Scientist: The target is the addiction module toxin RelE from the Patescibacteria group: MNLSYTPQAVKQIQKLPQAEKKKVIRKLELLVTDPKVGKPLKGELEGLYSLRAWPYRIIYKIKSSTIIIYSVAHRQSAYRK

The starting design is a 69-residue minibinder: MEELIDMIRARYALMFEDEDPEVRREARRMFRRFRRALRSGRASEKTLRRFLREAQEAHRRYIERRRNQ

Here is the predicted structure of the unmutated complex.
Amino acid sequence: MNLSYTPQAVKQIQKLPQAEKKKVIRKLELLVTDPKVGKPLKGELEGLYSLRAWPYRIIYKIKSSTIIIYSVAHRQSAYRK
Amino acid sequence: MEELIDMIRARYALMFEDEDPEVRREARRMFRRFRRALRSGRASEKTLRRFLREAQEAHRRYIERRRNQ
């Protein structure tokens, strides 16, 4: 499987601190070997997947032999305070 | 056209899962406008690009709001 990135996903990754970028890259490498490791989204977002790279989320789609990375963004504070 | 739709959906995805119910409600309200336009059969490429810009702007404000707090 090949990875493809939207321009927005590239920007999001480039803005990450180096340590966080390493975590995200490791998760992206996992997707290449196991594309369905993420959680399939439901309802209005059906067809997309979400993979955790705490505290970030990777939103992606599987299309043919390509995994399209649409978004890599910080998950807002995990729990109710 | 399907790519644009997916880009728009991906932009709202994280806001749909925010723990703050006000953020979730706002995101779903904006997404509902987009979905309504899509179902009406009036979703041209130009219209979809407009919704994408709206989604990008909404996500930017969401990020800025969190950073400033």

Where do they meet?

Colleague: Binder helix 1 lies across the target's strand residues I59 and Y70 and loop residues L45 and L48. Around them, the target presents acidic E44, basic K61 and a polar loop including R75 and Q76. Nothing here is measured; the structures and all effects on binding are a model's predictions.

Scientist: What happens with the binder mutations R9->L and R35->K?

Colleague: R9, in helix 1, hydrogen-bonds to the backbone of target E44, L45 and E46 and rests against L45 and L48. R35, in helix 2, forms a salt bridge with target E44. The pair is expected to hurt. The variant has no reliable placement, plausibly because leucine cannot make those hydrogen bonds, though lysine may contribute.

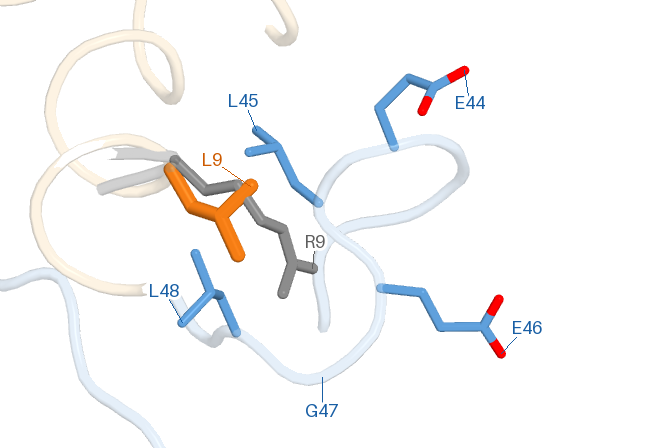
R9->L beside target E44, L45, E46 and L48, with the old side chain gray, the new one orange and target residues blue. These views use one predicted model apiece and draw its polar contacts as dashes; the description keeps to bonds found in a majority of the models.

Scientist: And E3->M with R35->M?

Colleague: E3, in helix 1, grazes target Y70, while R35 pairs with E44. This variant comes out ahead in the prediction and becomes the running best. M3 still only grazes Y70, M35 lies against E44, and binder R39 takes over the salt bridge. Binder F31 gains target L45, while binder L14 loses target A73. Added packing with charge pairing preserved may explain the gain.

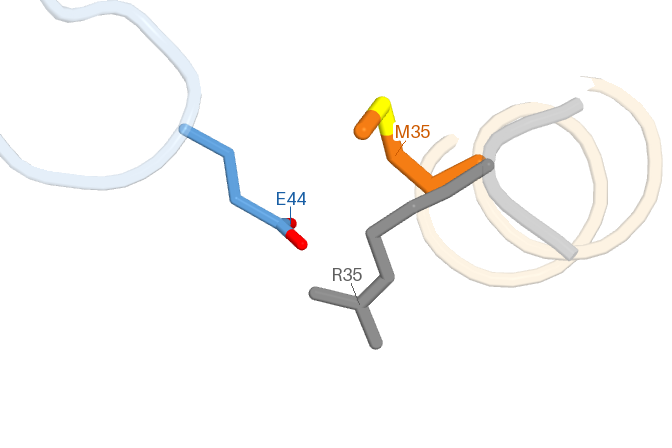
R35->M beside target E44.

Scientist: What about R32->S and Q56->R?

Colleague: R32, in helix 2, has no lasting target contact; Q56, in helix 3, hydrogen-bonds to target Q8. The prediction is essentially unchanged, so neither is kept. S32 makes no steady contact and R56 merely brushes Q8, suggesting that bond matters little.

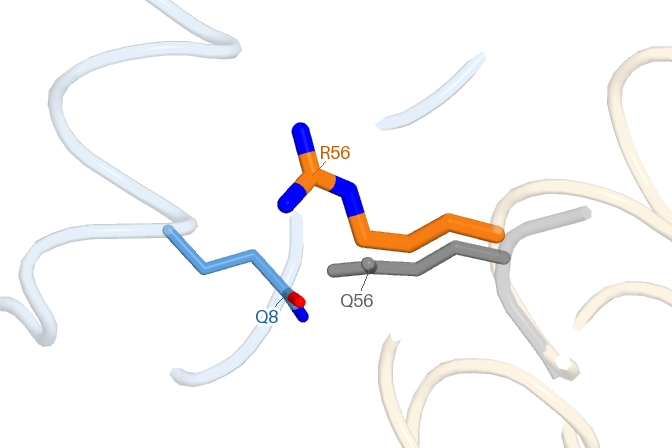
Q56->R beside target Q8.

Scientist: Suppose the only mutation is R9->V.

Colleague: R9 holds the backbone of the target's E44 loop, though it now sits near the similarly charged target K61. Valine is expected to hurt badly. No dependable pose emerges, probably because a short hydrocarbon offers neither arginine's reach nor its hydrogen-bond donors.

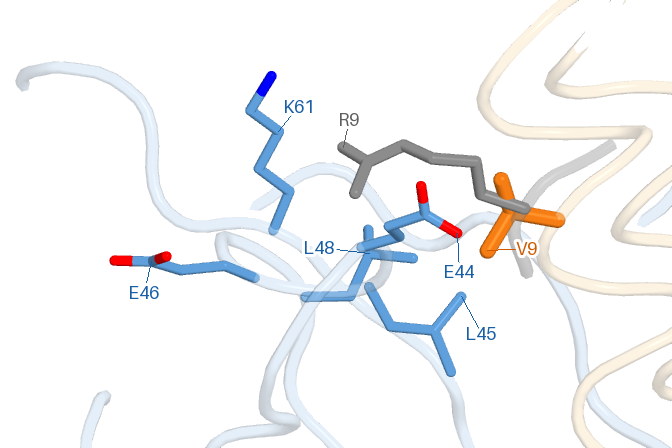
R9->V laid onto the earlier pose, with target E44, L45, E46 and K61.

Scientist: How does Q56->E fare?

Colleague: It replaces the glutamine bonded to target Q8, and the prediction comes out about level, leaving the running best in place. E56 has no stable contact, and binder R66 loses target A78. Again, that hydrogen bond looks dispensable.

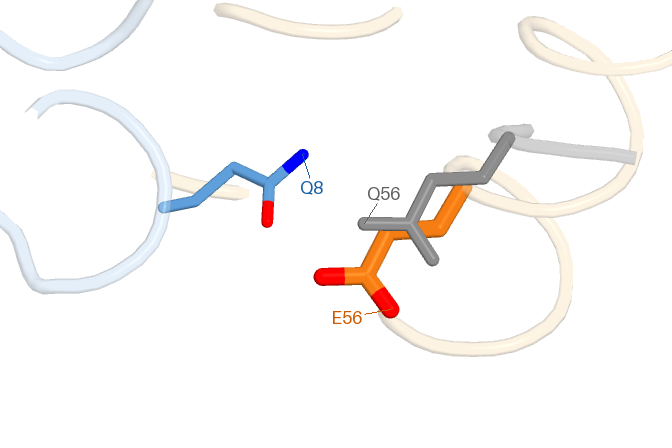
Q56->E beside target Q8.

Scientist: And R9->M together with R66->M?

Colleague: R9 bonds to the target's loop backbone, and R66, in helix 3, leans on target A78. The variant falls far behind in the prediction, with no trustworthy arrangement. Methionine is long and flexible but lacks donors, so length alone seems insufficient at position 9, although the effect of R66->M isn't separated.

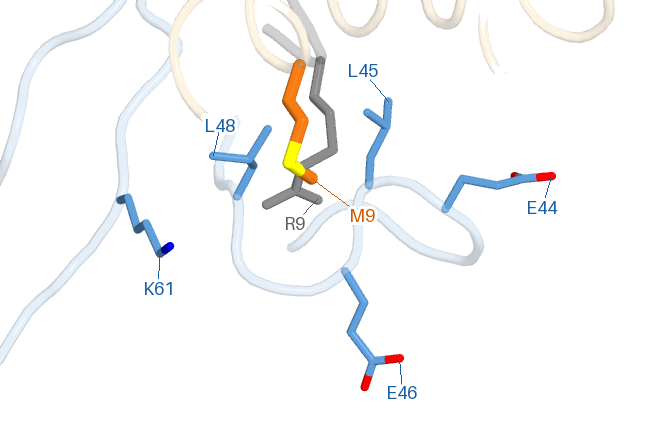
R9->M near target E44, L45, E46 and K61.

Scientist: What if M3->I, R9->I and A10->F come together?

Colleague: M3 skims target Y70, R9 holds the loop, and A10, also in helix 1, fits against target I59 and Y70. The combination is expected to hurt greatly, and its placement is uncertain. Losing arginine could suffice, and a phenyl ring may also crowd the space alanine occupies.

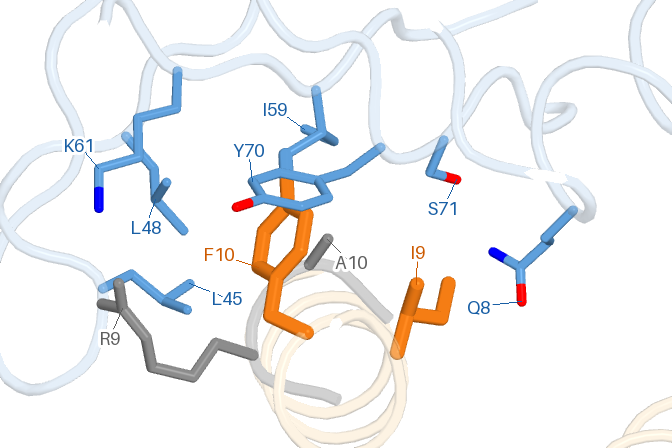
A10->F and R9->I among target L45, L48, I59 and Y70.

Scientist: What do L14->I, M15->A and A58->L do?

Colleague: L14, in helix 1, touches target R57 and I59; neighbouring M15 and helix 3's A58 have no persistent target contact. The set is expected to help and joins the running best. I14 keeps those partners and reaches target A73. Binder M7 and R11 gain packing against target T6 and Q8 respectively, while binder Q56 loses its hydrogen bond. Isoleucine's branching may fit the strands better, but the other mutations could act indirectly.

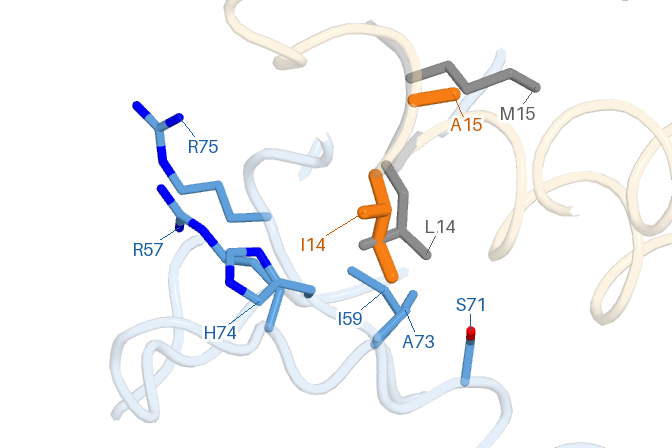
L14->I and M15->A with target R57, I59 and A73.

Scientist: How about A13->E?

Colleague: A13, in helix 1, nestles against target L45 and I59. Glutamate lands far behind in the prediction. The complex has no convincing pose, likely because a larger, charged group is pushed into a tight hydrophobic spot, where shedding water is costly.

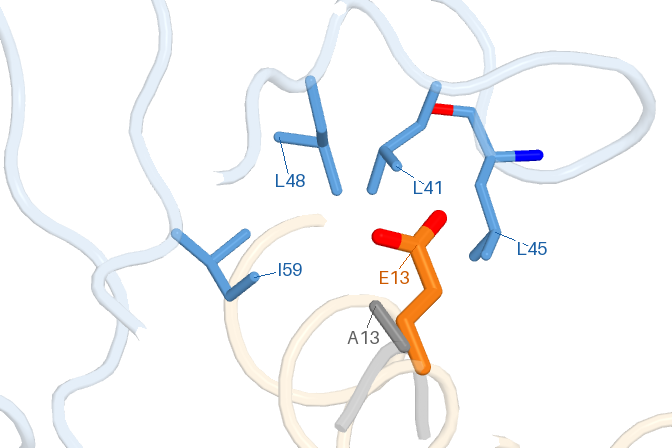
A13->E laid onto the earlier pose, with target L41, L45, L48 and I59.

Scientist: And D6->L, M7->E and M35->R?

Colleague: In helix 1, D6 forms a salt bridge with target K61 and a hydrogen bond with Y70, while M7 contacts target T6, Q8 and Y70. M35 rests on target E44. Together these are expected to hurt severely. No reliable pose remains; losing D6's polar bonds or putting charge at position 7 are plausible causes.

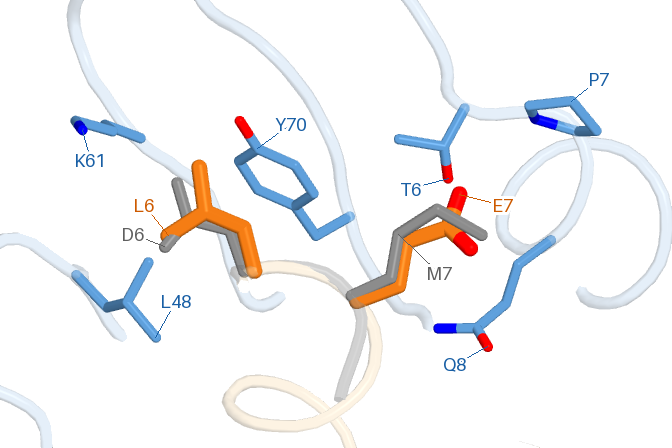
M7->E and D6->L near target T6, Q8, K61 and Y70.

Scientist: What about D6->N with M30->Q?

Colleague: D6 has those links to target K61 and Y70; M30, in helix 2, has no regular target partner. The variant moves ahead in the prediction, and both mutations carry forward. N6 keeps the Y70 hydrogen bond without the salt bridge, and binder M7 leaves Y70. Binder R9 is no longer near K61, so reduced repulsion may contribute, but neither mutation is isolated.

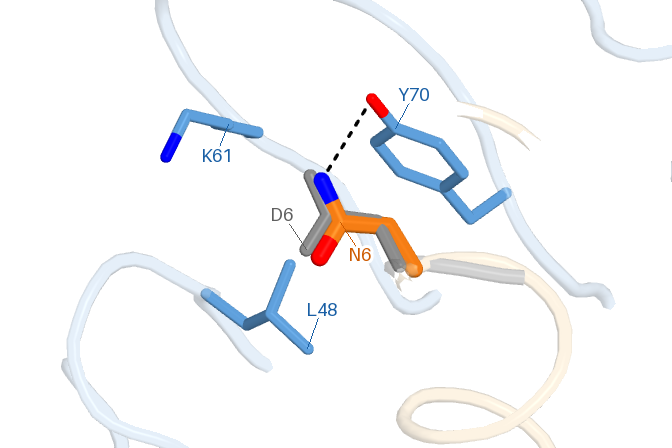
D6->N beside target L48, K61 and Y70.

Scientist: What follows from I14->D and F31->Y?

Colleague: I14 lies against target R57, I59, A73 and R75, and F31, in helix 2, against target E44 and L45. The prediction puts this variant far behind, without a settled pose. Aspartate probably forfeits hydrophobic packing despite the nearby arginines, and tyrosine's hydroxyl may also interfere.

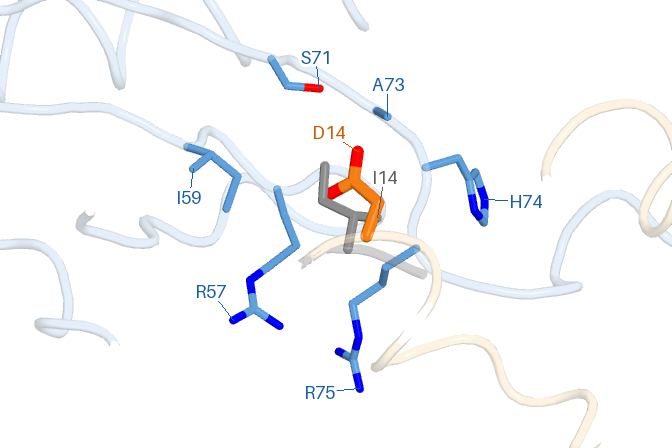
I14->D laid onto the earlier pose, with target R57, I59, A73 and R75.

Scientist: And M7->K plus E19->N?

Colleague: M7 touches target T6 and Q8, with a backbone hydrogen bond to Q8. E19, in the loop after helix 1, touches target Q76. This pair is expected to hurt substantially. K7 keeps the packing but loses the hydrogen bond, while N19 retains Q76 and bonds to target R75. These contacts hardly explain so large a drop, though charge at position 7 may be costly.

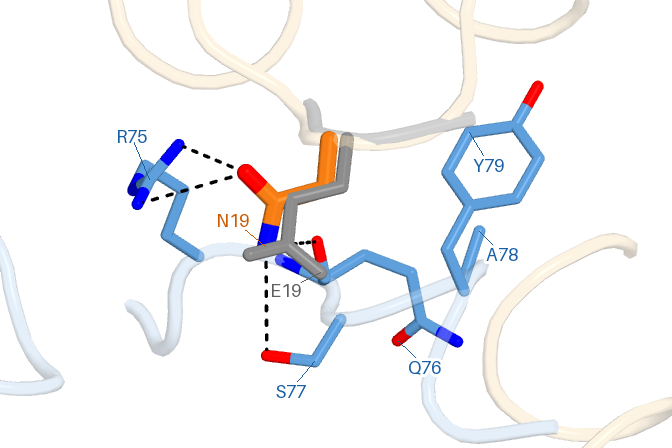
E19->N beside target R75, Q76 and S77.

Scientist: What does E19->D do alone?

Colleague: E19's only partner is target Q76. Shortening it is expected to help, and the variant becomes the running best. D19 keeps that contact and adds a hydrogen bond to Q76 and a salt bridge with target R75. The shorter side chain apparently positions its carboxylate better for this loop.

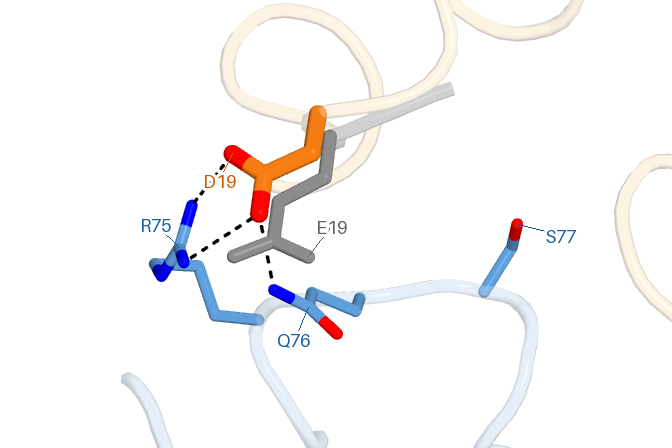
E19->D beside target R75, Q76 and S77.

Scientist: How do R9->A and R39->K fare?

Colleague: R9 binds the target's loop backbone, and R39, in helix 2, pairs with target E44. The variant trails far behind in the prediction and cannot be placed reliably. Lysine preserves the charge at 39, so losing R9 is the likelier cause, consistent with the valine result.

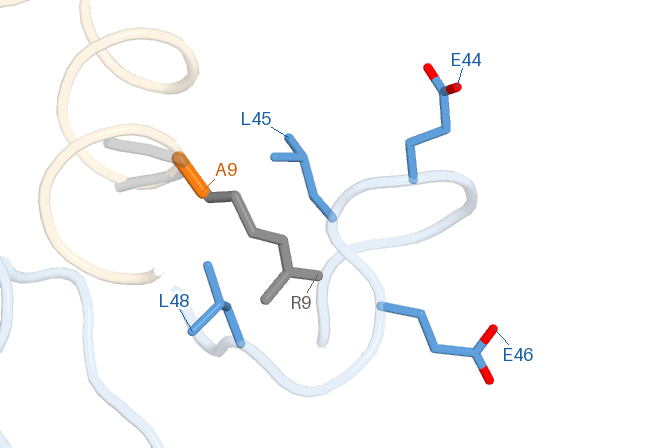
R9->A laid onto the earlier pose, with target E44, L45, E46 and L48.

Scientist: And Q30->K?

Colleague: Q30 makes no sustained target contact. Lysine is expected to hurt, so glutamine stays. K30 makes none either, and the contacts leave this result unexplained.

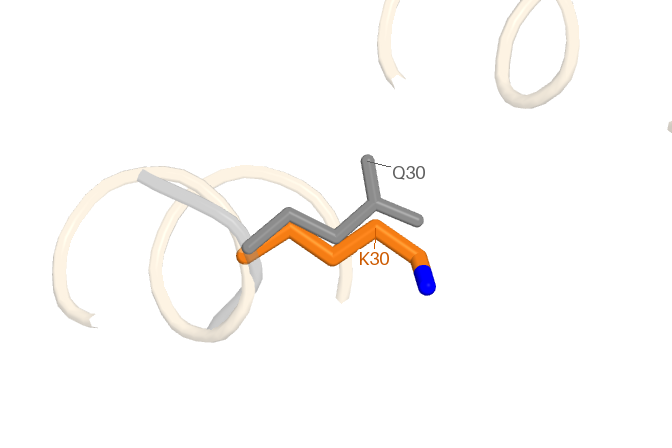
Q30->K, with no target residue close enough to draw.

Scientist: What about E2->D, N6->H and I63->R?

Colleague: E2, in helix 1, forms a salt bridge with target K63, N6 hydrogen-bonds to target Y70, and I63, in helix 3, rests on target S77 and A78. The variant comes out behind in the prediction and is dropped. D2 and R63 lose their contacts, while H6 touches target K61 and Y70 without the hydrogen bond. Any of these losses could matter.

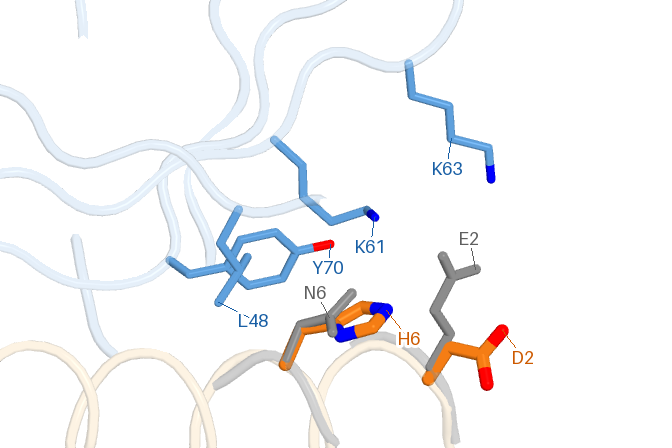
N6->H and E2->D near target K61, K63 and Y70.

Scientist: Which design is best overall?

Colleague: The one carrying E3->M, D6->N, L14->I, M15->A, E19->D, M30->Q, R35->M and A58->L. It comes out far ahead of the start in the prediction, with a confidently modelled interface: MEMLINMIRARYAIAFEDDDPEVRREARRQFRRFMRALRSGRASEKTLRRFLREAQELHRRYIERRRNQ

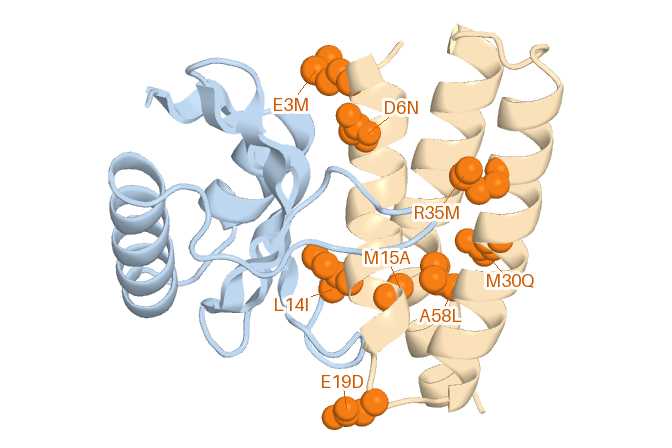
The final complex, with the target pale blue, the binder pale orange and side chains that differ from the start as orange spheres.

Scientist: So what does this target want from a binder?

Colleague: The predictions favor an interface carried by helix 1, with arginine at binder position 9 bonding to the backbone of target E44 through E46. They favor small alanines at 10 and 13 and a hydrophobic residue such as isoleucine at 14, covering target L45, I59 and Y70. The best design also has an uncharged hydrogen-bonding group at 6 and methionine at 7.

Around that core, aspartate at 19 suits target R75 and Q76, while binder F31, M35 and R39 meet the target's E44 loop. Binder E2 and I63 may be worth retaining, whereas position 56 seems tolerant. The predictions argue against nonpolar replacements at 9, glutamate at 13 and lysine at 30. Bulk at 10 and charge at 7 or 14 also look unfavorable, though that evidence comes only from combined mutations.